The binder covers a mostly helical surface of a zinc ribbon domain-containing protein from Bacteroidota, where a hydrophobic patch sits among acidic and basic side chains.

Target sequence: MEVSMEREQVDYILVYFSYLMTSDEALALRHCTSSEKLATMTEGDREKMTPIYLSKGWLTDEKDALDLLKDGIDRFYQNVAERIMAEHADKVFMNKCPKCGRLARTPKARQCGHCGNEWR

Starting nanobody, numbered sequentially rather than by an antibody scheme: QVQLQESGGGLVQAGGSLRLSCAASGNTRYISVMGWYRQAPGKERELVASILYDGLTNYADSVKGRFTISRDNAKNTVYLQMNSLKPEDTAVYYCAAYRGFDYGRLVDDEDDFDYWGQGTQVTVSS

Structure prediction before any mutation:
Amino acid sequence: MEVSMEREQVDYILVYFSYLMTSDEALALRHCTSSEKLATMTEGDREKMTPIYLSKGWLTDEKDALDLLKDGIDRFYQNVAERIMAEHADKVFMNKCPKCGRLARTPKARQCGHCGNEWR
Amino acid sequence: QVQLQESGGGLVQAGGSLRLSCAASGNTRYISVMGWYRQAPGKERELVASILYDGLTNYADSVKGRFTISRDNAKNTVYLQMNSLKPEDTAVYYCAAYRGFDYGRLVDDEDDFDYWGQGTQVTVSS
Repeated sequence: MEVSMEREQVDYILVYFSYLMTSDEALALRHCTSSEKLATMTEGDREKMTPIYLSKGWLTDEKDALDLLKDGIDRFYQNVAERIMAEHADKVFMNKCPKCGRLARTPKARQCGHCGNEWR
Repeated sequence: QVQLQESGGGLVQAGGSLRLSCAASGNTRYISVMGWYRQAPGKERELVASILYDGLTNYADSVKGRFTISRDNAKNTVYLQMNSLKPEDTAVYYCAAYRGFDYGRLVDDEDDFDYWGQGTQVTVSS
């Protein structure tokens, strides 16, 4: 049994180290968001807008990008954060509280939001 | 999946101030940019201001120094403080939001925004 990366850790990595995403990962995320928008449209509007979205790169038919989404968006976020840590751990500053070990809210924080400890 | 609710619009005299608010609800994970557009009668919708999750802001030239955008990430809410209002600021103001990671680029193209509010009317009388 493996414990997957906690949502707090995933959010921290993606929010502050997203420049480490690959072009396929960025394309997959844009595709997913665009697909959500298209799903809210009428069939006629969707047919009109889909080729426009494809031409703008907001949707993709590229297999490498689409494969990243095959297990859903939440698994995609987990996989991106895990890949970043596997390949770029030396670039990711995990700002952990020296007292309680919990992840600070931001890489620049100097106070723990969990136990109140401060550091410099 | 994300709903945007604007408030704070109304009628104000020239030189006056208004503060617009926009609250995001639903699946707000990674809403990295929020902003305000406006559309005056007979004109195209134009960017007023946008703000990234980390606080980086962008303003239209016509509002610089008069308008201030801010956000409260804990409440998923964006604010537009509008000071020294002029009649040419009269428009419907729309809240907009972008989901994603556009690292190193300000999102200012209307087509980049994924979610839009219904709009709130701002009318500035002379």

All structures and binding outcomes here are computational predictions, and none has been measured.

At the start, the binder's CDR1 makes salt bridges from R29 to target D11 and D74, and a hydrogen bond from Y30 to target D11. In CDR3, F101 rests on target L14, S18, M21 and L29. Each variant is built on the incumbent, the best design so far.

R99->G with F101->E vs. the starting design: predicted to bind far more weakly. No reliable complex emerges. In CDR3, R99 only grazes target T33, E36 and Y77, whereas F101 covers a largely nonpolar patch. Burying a carboxylate there is probably costly, and glycine may loosen the loop, but the two effects cannot be separated.

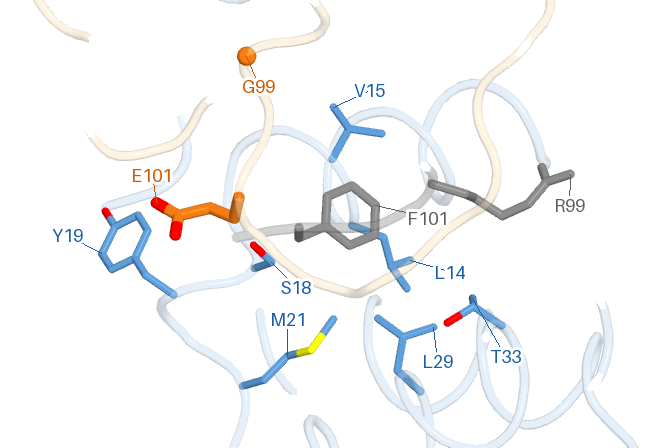
F101->E and R99->G, with old side chains in gray, new ones in orange, and target residues including L14, M21, L29 and T33 in blue. In every panel, a dashed line is a polar contact in that particular model; some don't hold up in repeat predictions, and the text doesn't count them.

The CDR3 variant F101->L with D112->E is classed as enhancing predicted affinity. L101 keeps the packing against target L14, M21 and L29 and adds a backbone hydrogen bond to S18. The longer E112 settles against target W58, which aspartate only brushes. Binder D109 also gains a salt bridge to target K56, and binder D111 a backbone hydrogen bond to target K37, suggesting a better-seated loop. Both mutations carry forward.

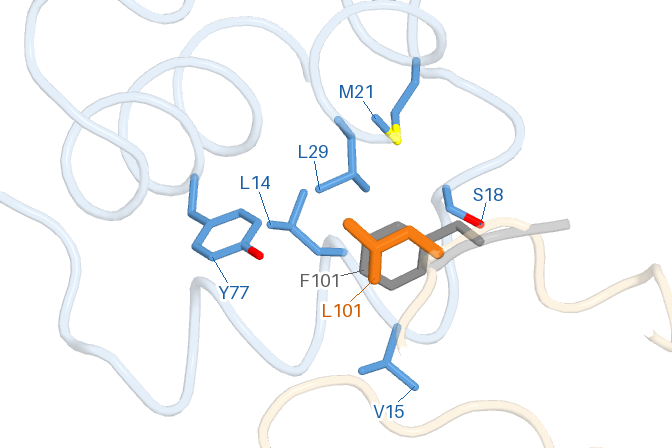
F101->L beside target L14, S18, M21 and L29.

If the binder undergoes E112->I, its complex is expected to form less readily. Isoleucine loses the contact with target W58, so hydrophobicity alone seems insufficient here. The new links to target K56 and K37 disappear too, as does the packing of binder Y30 against target L14. E112 stays.

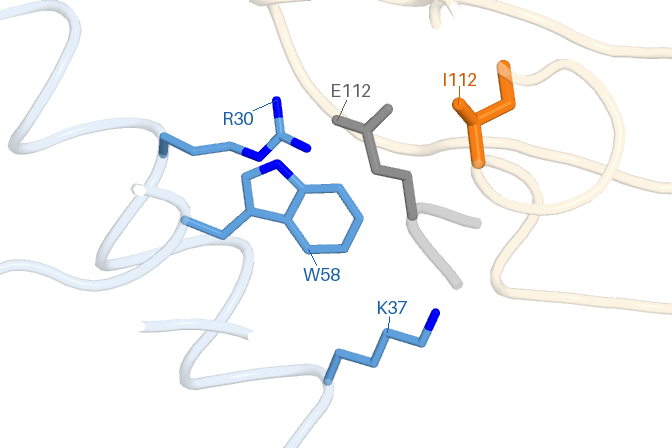
E112->I with target R30, K37 and W58.

R105->L with F113->S vs. the incumbent: much weaker predicted binding. The variant cannot be placed with confidence. In the incumbent's CDR3, R105 has no lasting target contact and F113 just reaches target K37, so the contacts do not explain a loss this large.

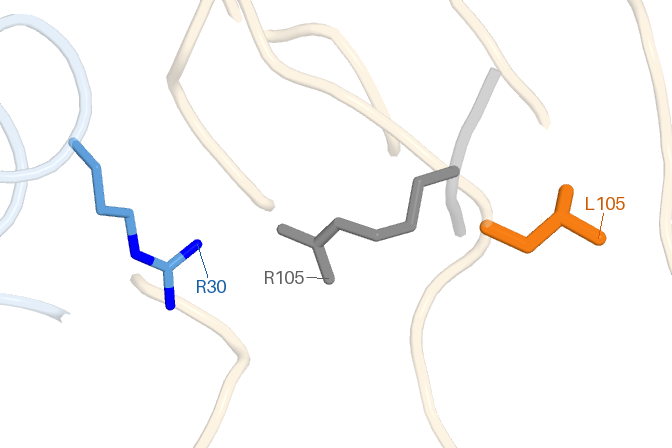
R105->L with target R30.

The combination R29->Y, Y53->D and F113->N is classed as sharply reducing predicted affinity. It alters all three CDRs and yields no dependable binding geometry. Tyrosine cannot replace the salt bridges from R29 to target D11 and D74, and aspartate brings charge to where Y53 lies against target V15 and Y16. Either could hurt, as could losing the ring at 113.

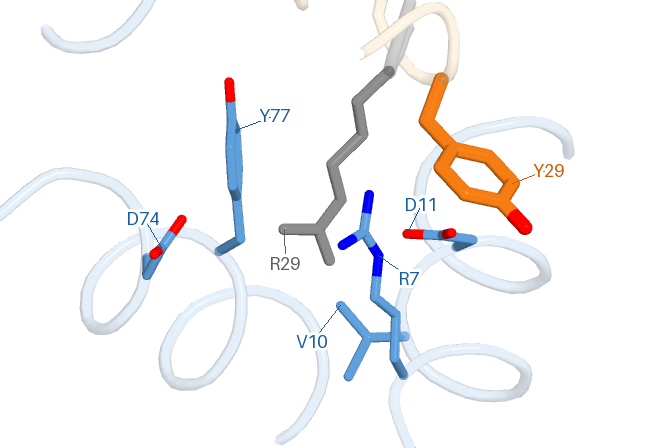
R29->Y, overlaid on the earlier design's pose, with target R7, D11, D74 and Y77.

With Y53->V, L101->I and Y103->I, the complex is expected to form far less readily. V53 still meets target V15 and Y16, and I103 packs against target V15 with a backbone hydrogen bond to S18. However, I101 loses target M21, and binder D111 loses its bond to target K37. Three beta-branched residues may strain the loops, since the contact changes alone look too modest for the result.

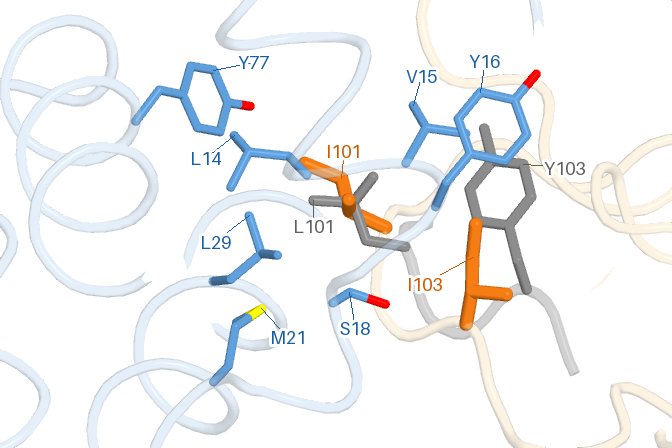
L101->I and Y103->I among target L14, V15, S18, M21 and L29.

Y115->E vs. the incumbent: far weaker in the prediction. No trustworthy pose is found. Y115, at the end of CDR3, lightly contacts target E36, so the mutation would bring two acids together. Repulsion is plausible, and so is a need for the aromatic ring.

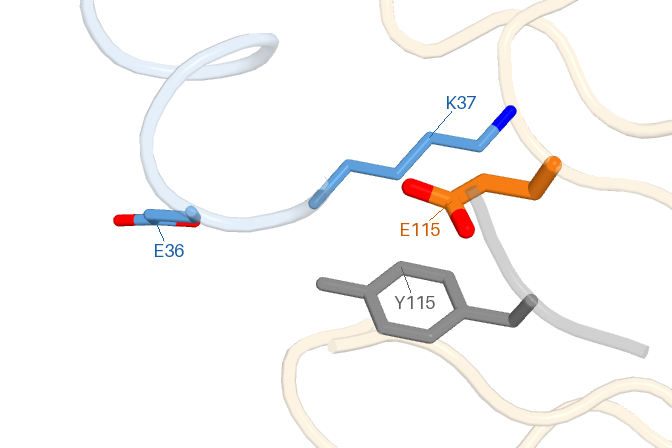
Y115->E near target E36 and K37.

The triple mutant L101->I, D111->I and D114->E is computed to be strongly affinity-reducing. Its bound arrangement is uncertain. In the incumbent, L101 covers the hydrophobic patch, D111 engages target K37 and W58, and D114 skims target T33 and K37. Both stretches of CDR3 change at once, so no single mutation takes the blame.

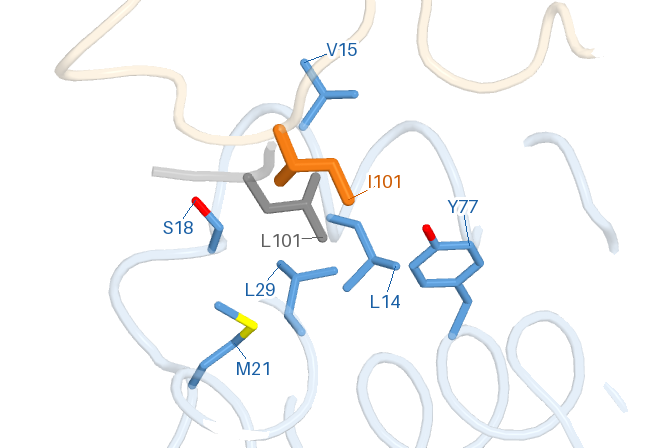
L101->I with target L14, S18, M21 and L29.

If the binder takes Y103->R and D111->N, the complex is predicted to form less readily. R103 makes more contact than the tyrosine, packing against target S18 and Y19 with a backbone hydrogen bond to S18. N111 keeps target W58 but loses the bond to K37. That loss, or a charge beside the nonpolar patch, may outweigh the added contact.

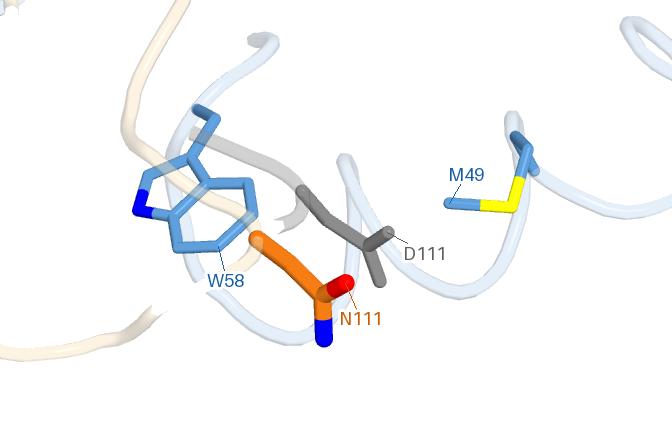
D111->N beside target M49 and W58.

D114->Q vs. the incumbent: stronger predicted binding. Where aspartate hardly reaches target T33 and K37, glutamine packs against both and hydrogen-bonds to T33. Its extra length and its amide, which can donate as well as accept hydrogen bonds, probably suit this helix better. Q114 joins L101 and E112 in the incumbent.

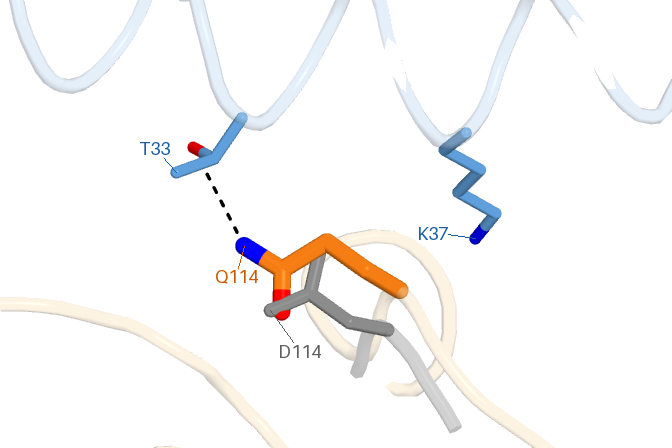
D114->Q beside target T33 and K37.

The CDR1 mutation Y30->H is classed as roughly neutral for predicted affinity. Histidine preserves the hydrogen bond to target D11 and the packing against D11, L14 and Y77. Contact with target V15 goes, along with a salt bridge from binder D102 to target R30. A smaller ring appears adequate, but the incumbent keeps Y30.

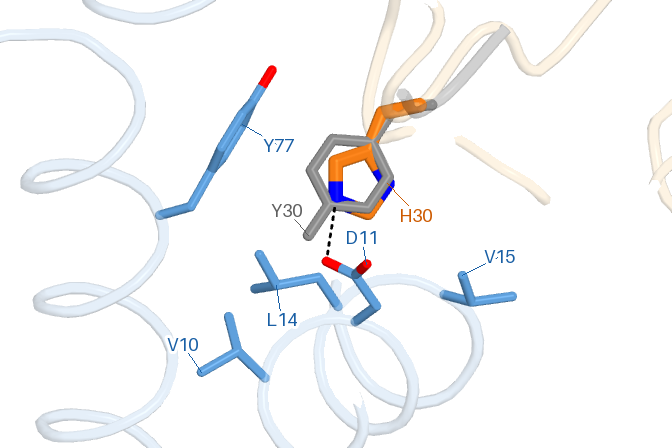
Y30->H among target D11, L14, V15 and Y77.

After Y30->S and L101->I, the complex is expected to form much less readily. The binder has no well-defined placement. Serine is probably too small to replace a ring spanning target D11, L14, V15 and Y77. L101->I again accompanies a large loss, though no variant isolates it.

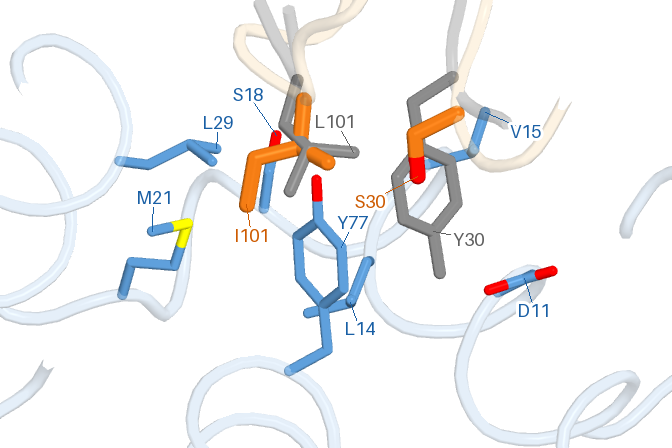
Y30->S and L101->I with target D11, L14, M21, L29 and Y77.

Y30->F, I31->L and Y103->W vs. the incumbent: stronger modelled binding. F30 keeps the tyrosine's packing without its hydrogen bond to target D11, which suggests that the ring matters more than the hydroxyl. Neither residue at 31 makes persistent target contact. W103 stays against target V15 and adds hydrogen bonding to the backbone of L14 and V15, while binder Q114 slips off target K37. The indole, a broad nonpolar face with an NH donor, is a plausible but unisolated source of the gain. All three mutations carry forward.

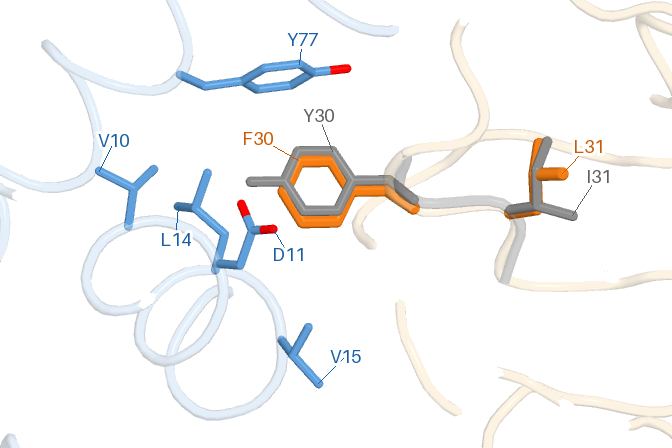
Y30->F and I31->L with target D11, L14, V15 and Y77.

The mutant Y115->R is computed to be strongly affinity-reducing. In this incumbent, Y115 both packs against and hydrogen-bonds to target E36. Arginine forms no salt bridge with that acid and merely grazes target T40. Binder Q114 regains target K37, but its bond to T33 is lost, as are the W103 bond to target L14 and the D109 bridge to target K56. Since both charges fare badly at 115, tyrosine's shape and hydroxyl probably matter more than charge.

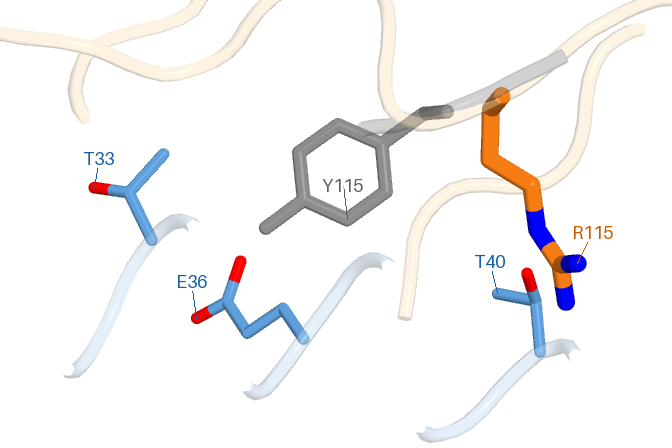
Y115->R with target T33, E36 and T40.

If the binder undergoes N27->G and R105->S, the complex is predicted to form far less readily. In CDR1, G27 gives up a faint contact with target I73 and D74. S105 removes a positive charge near target R30, which might seem helpful, and binder Q114 regains target K37. Yet binder W103 loses its hydrogen bonding to the backbone of target L14 and V15, hinting at an indirect change in loop shape. Neither mutation is kept.

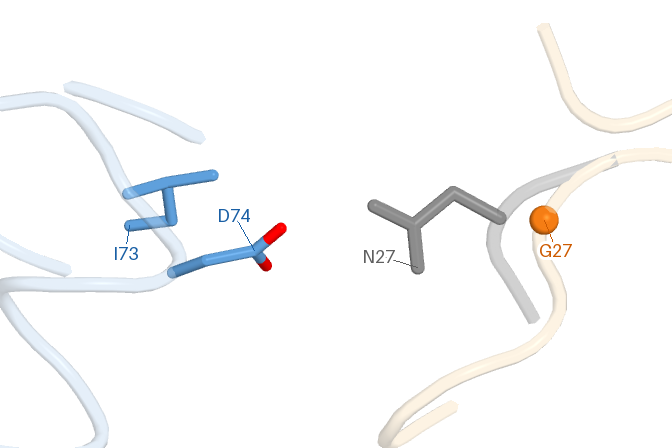
N27->G near target I73 and D74.

The best design overall carries Y30->F, I31->L, F101->L, Y103->W, D112->E and D114->Q. Its interface is modelled with confidence, and its predicted binding is far better than the starting design's.

Final sequence: QVQLQESGGGLVQAGGSLRLSCAASGNTRFLSVMGWYRQAPGKERELVASILYDGLTNYADSVKGRFTISRDNAKNTVYLQMNSLKPEDTAVYYCAAYRGLDWGRLVDDEDEFQYWGQGTQVTVSS

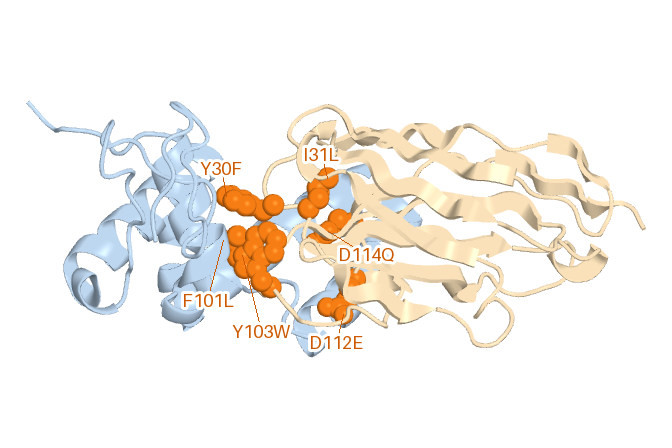
The final complex, with the target in pale blue, the binder in pale orange and side chains that differ from the start as orange spheres.

Against this target, the predictions favor covering the patch of L14, V15, M21, L29 and Y77 with a ring at binder position 30, leucine at 101 and tryptophan at 103. Around it, the favored design pairs charges: binder R29 with target D11 and D74, R99 with target E36, D102 and E112 with target R30, and D109 with target K56. Single mutations give the clearest preferences: glutamate over isoleucine at 112 beside target W58, glutamine over aspartate at 114 for target T33, and tyrosine at 115 for target E36.

The predictions disfavor either charge at binder position 115. Less certainly, because the mutations come in groups, they also argue against acids facing the hydrophobic patch, isoleucine at 101, a small side chain at 30, glycine substitutions in the loops, and replacing R105, D111 or F113.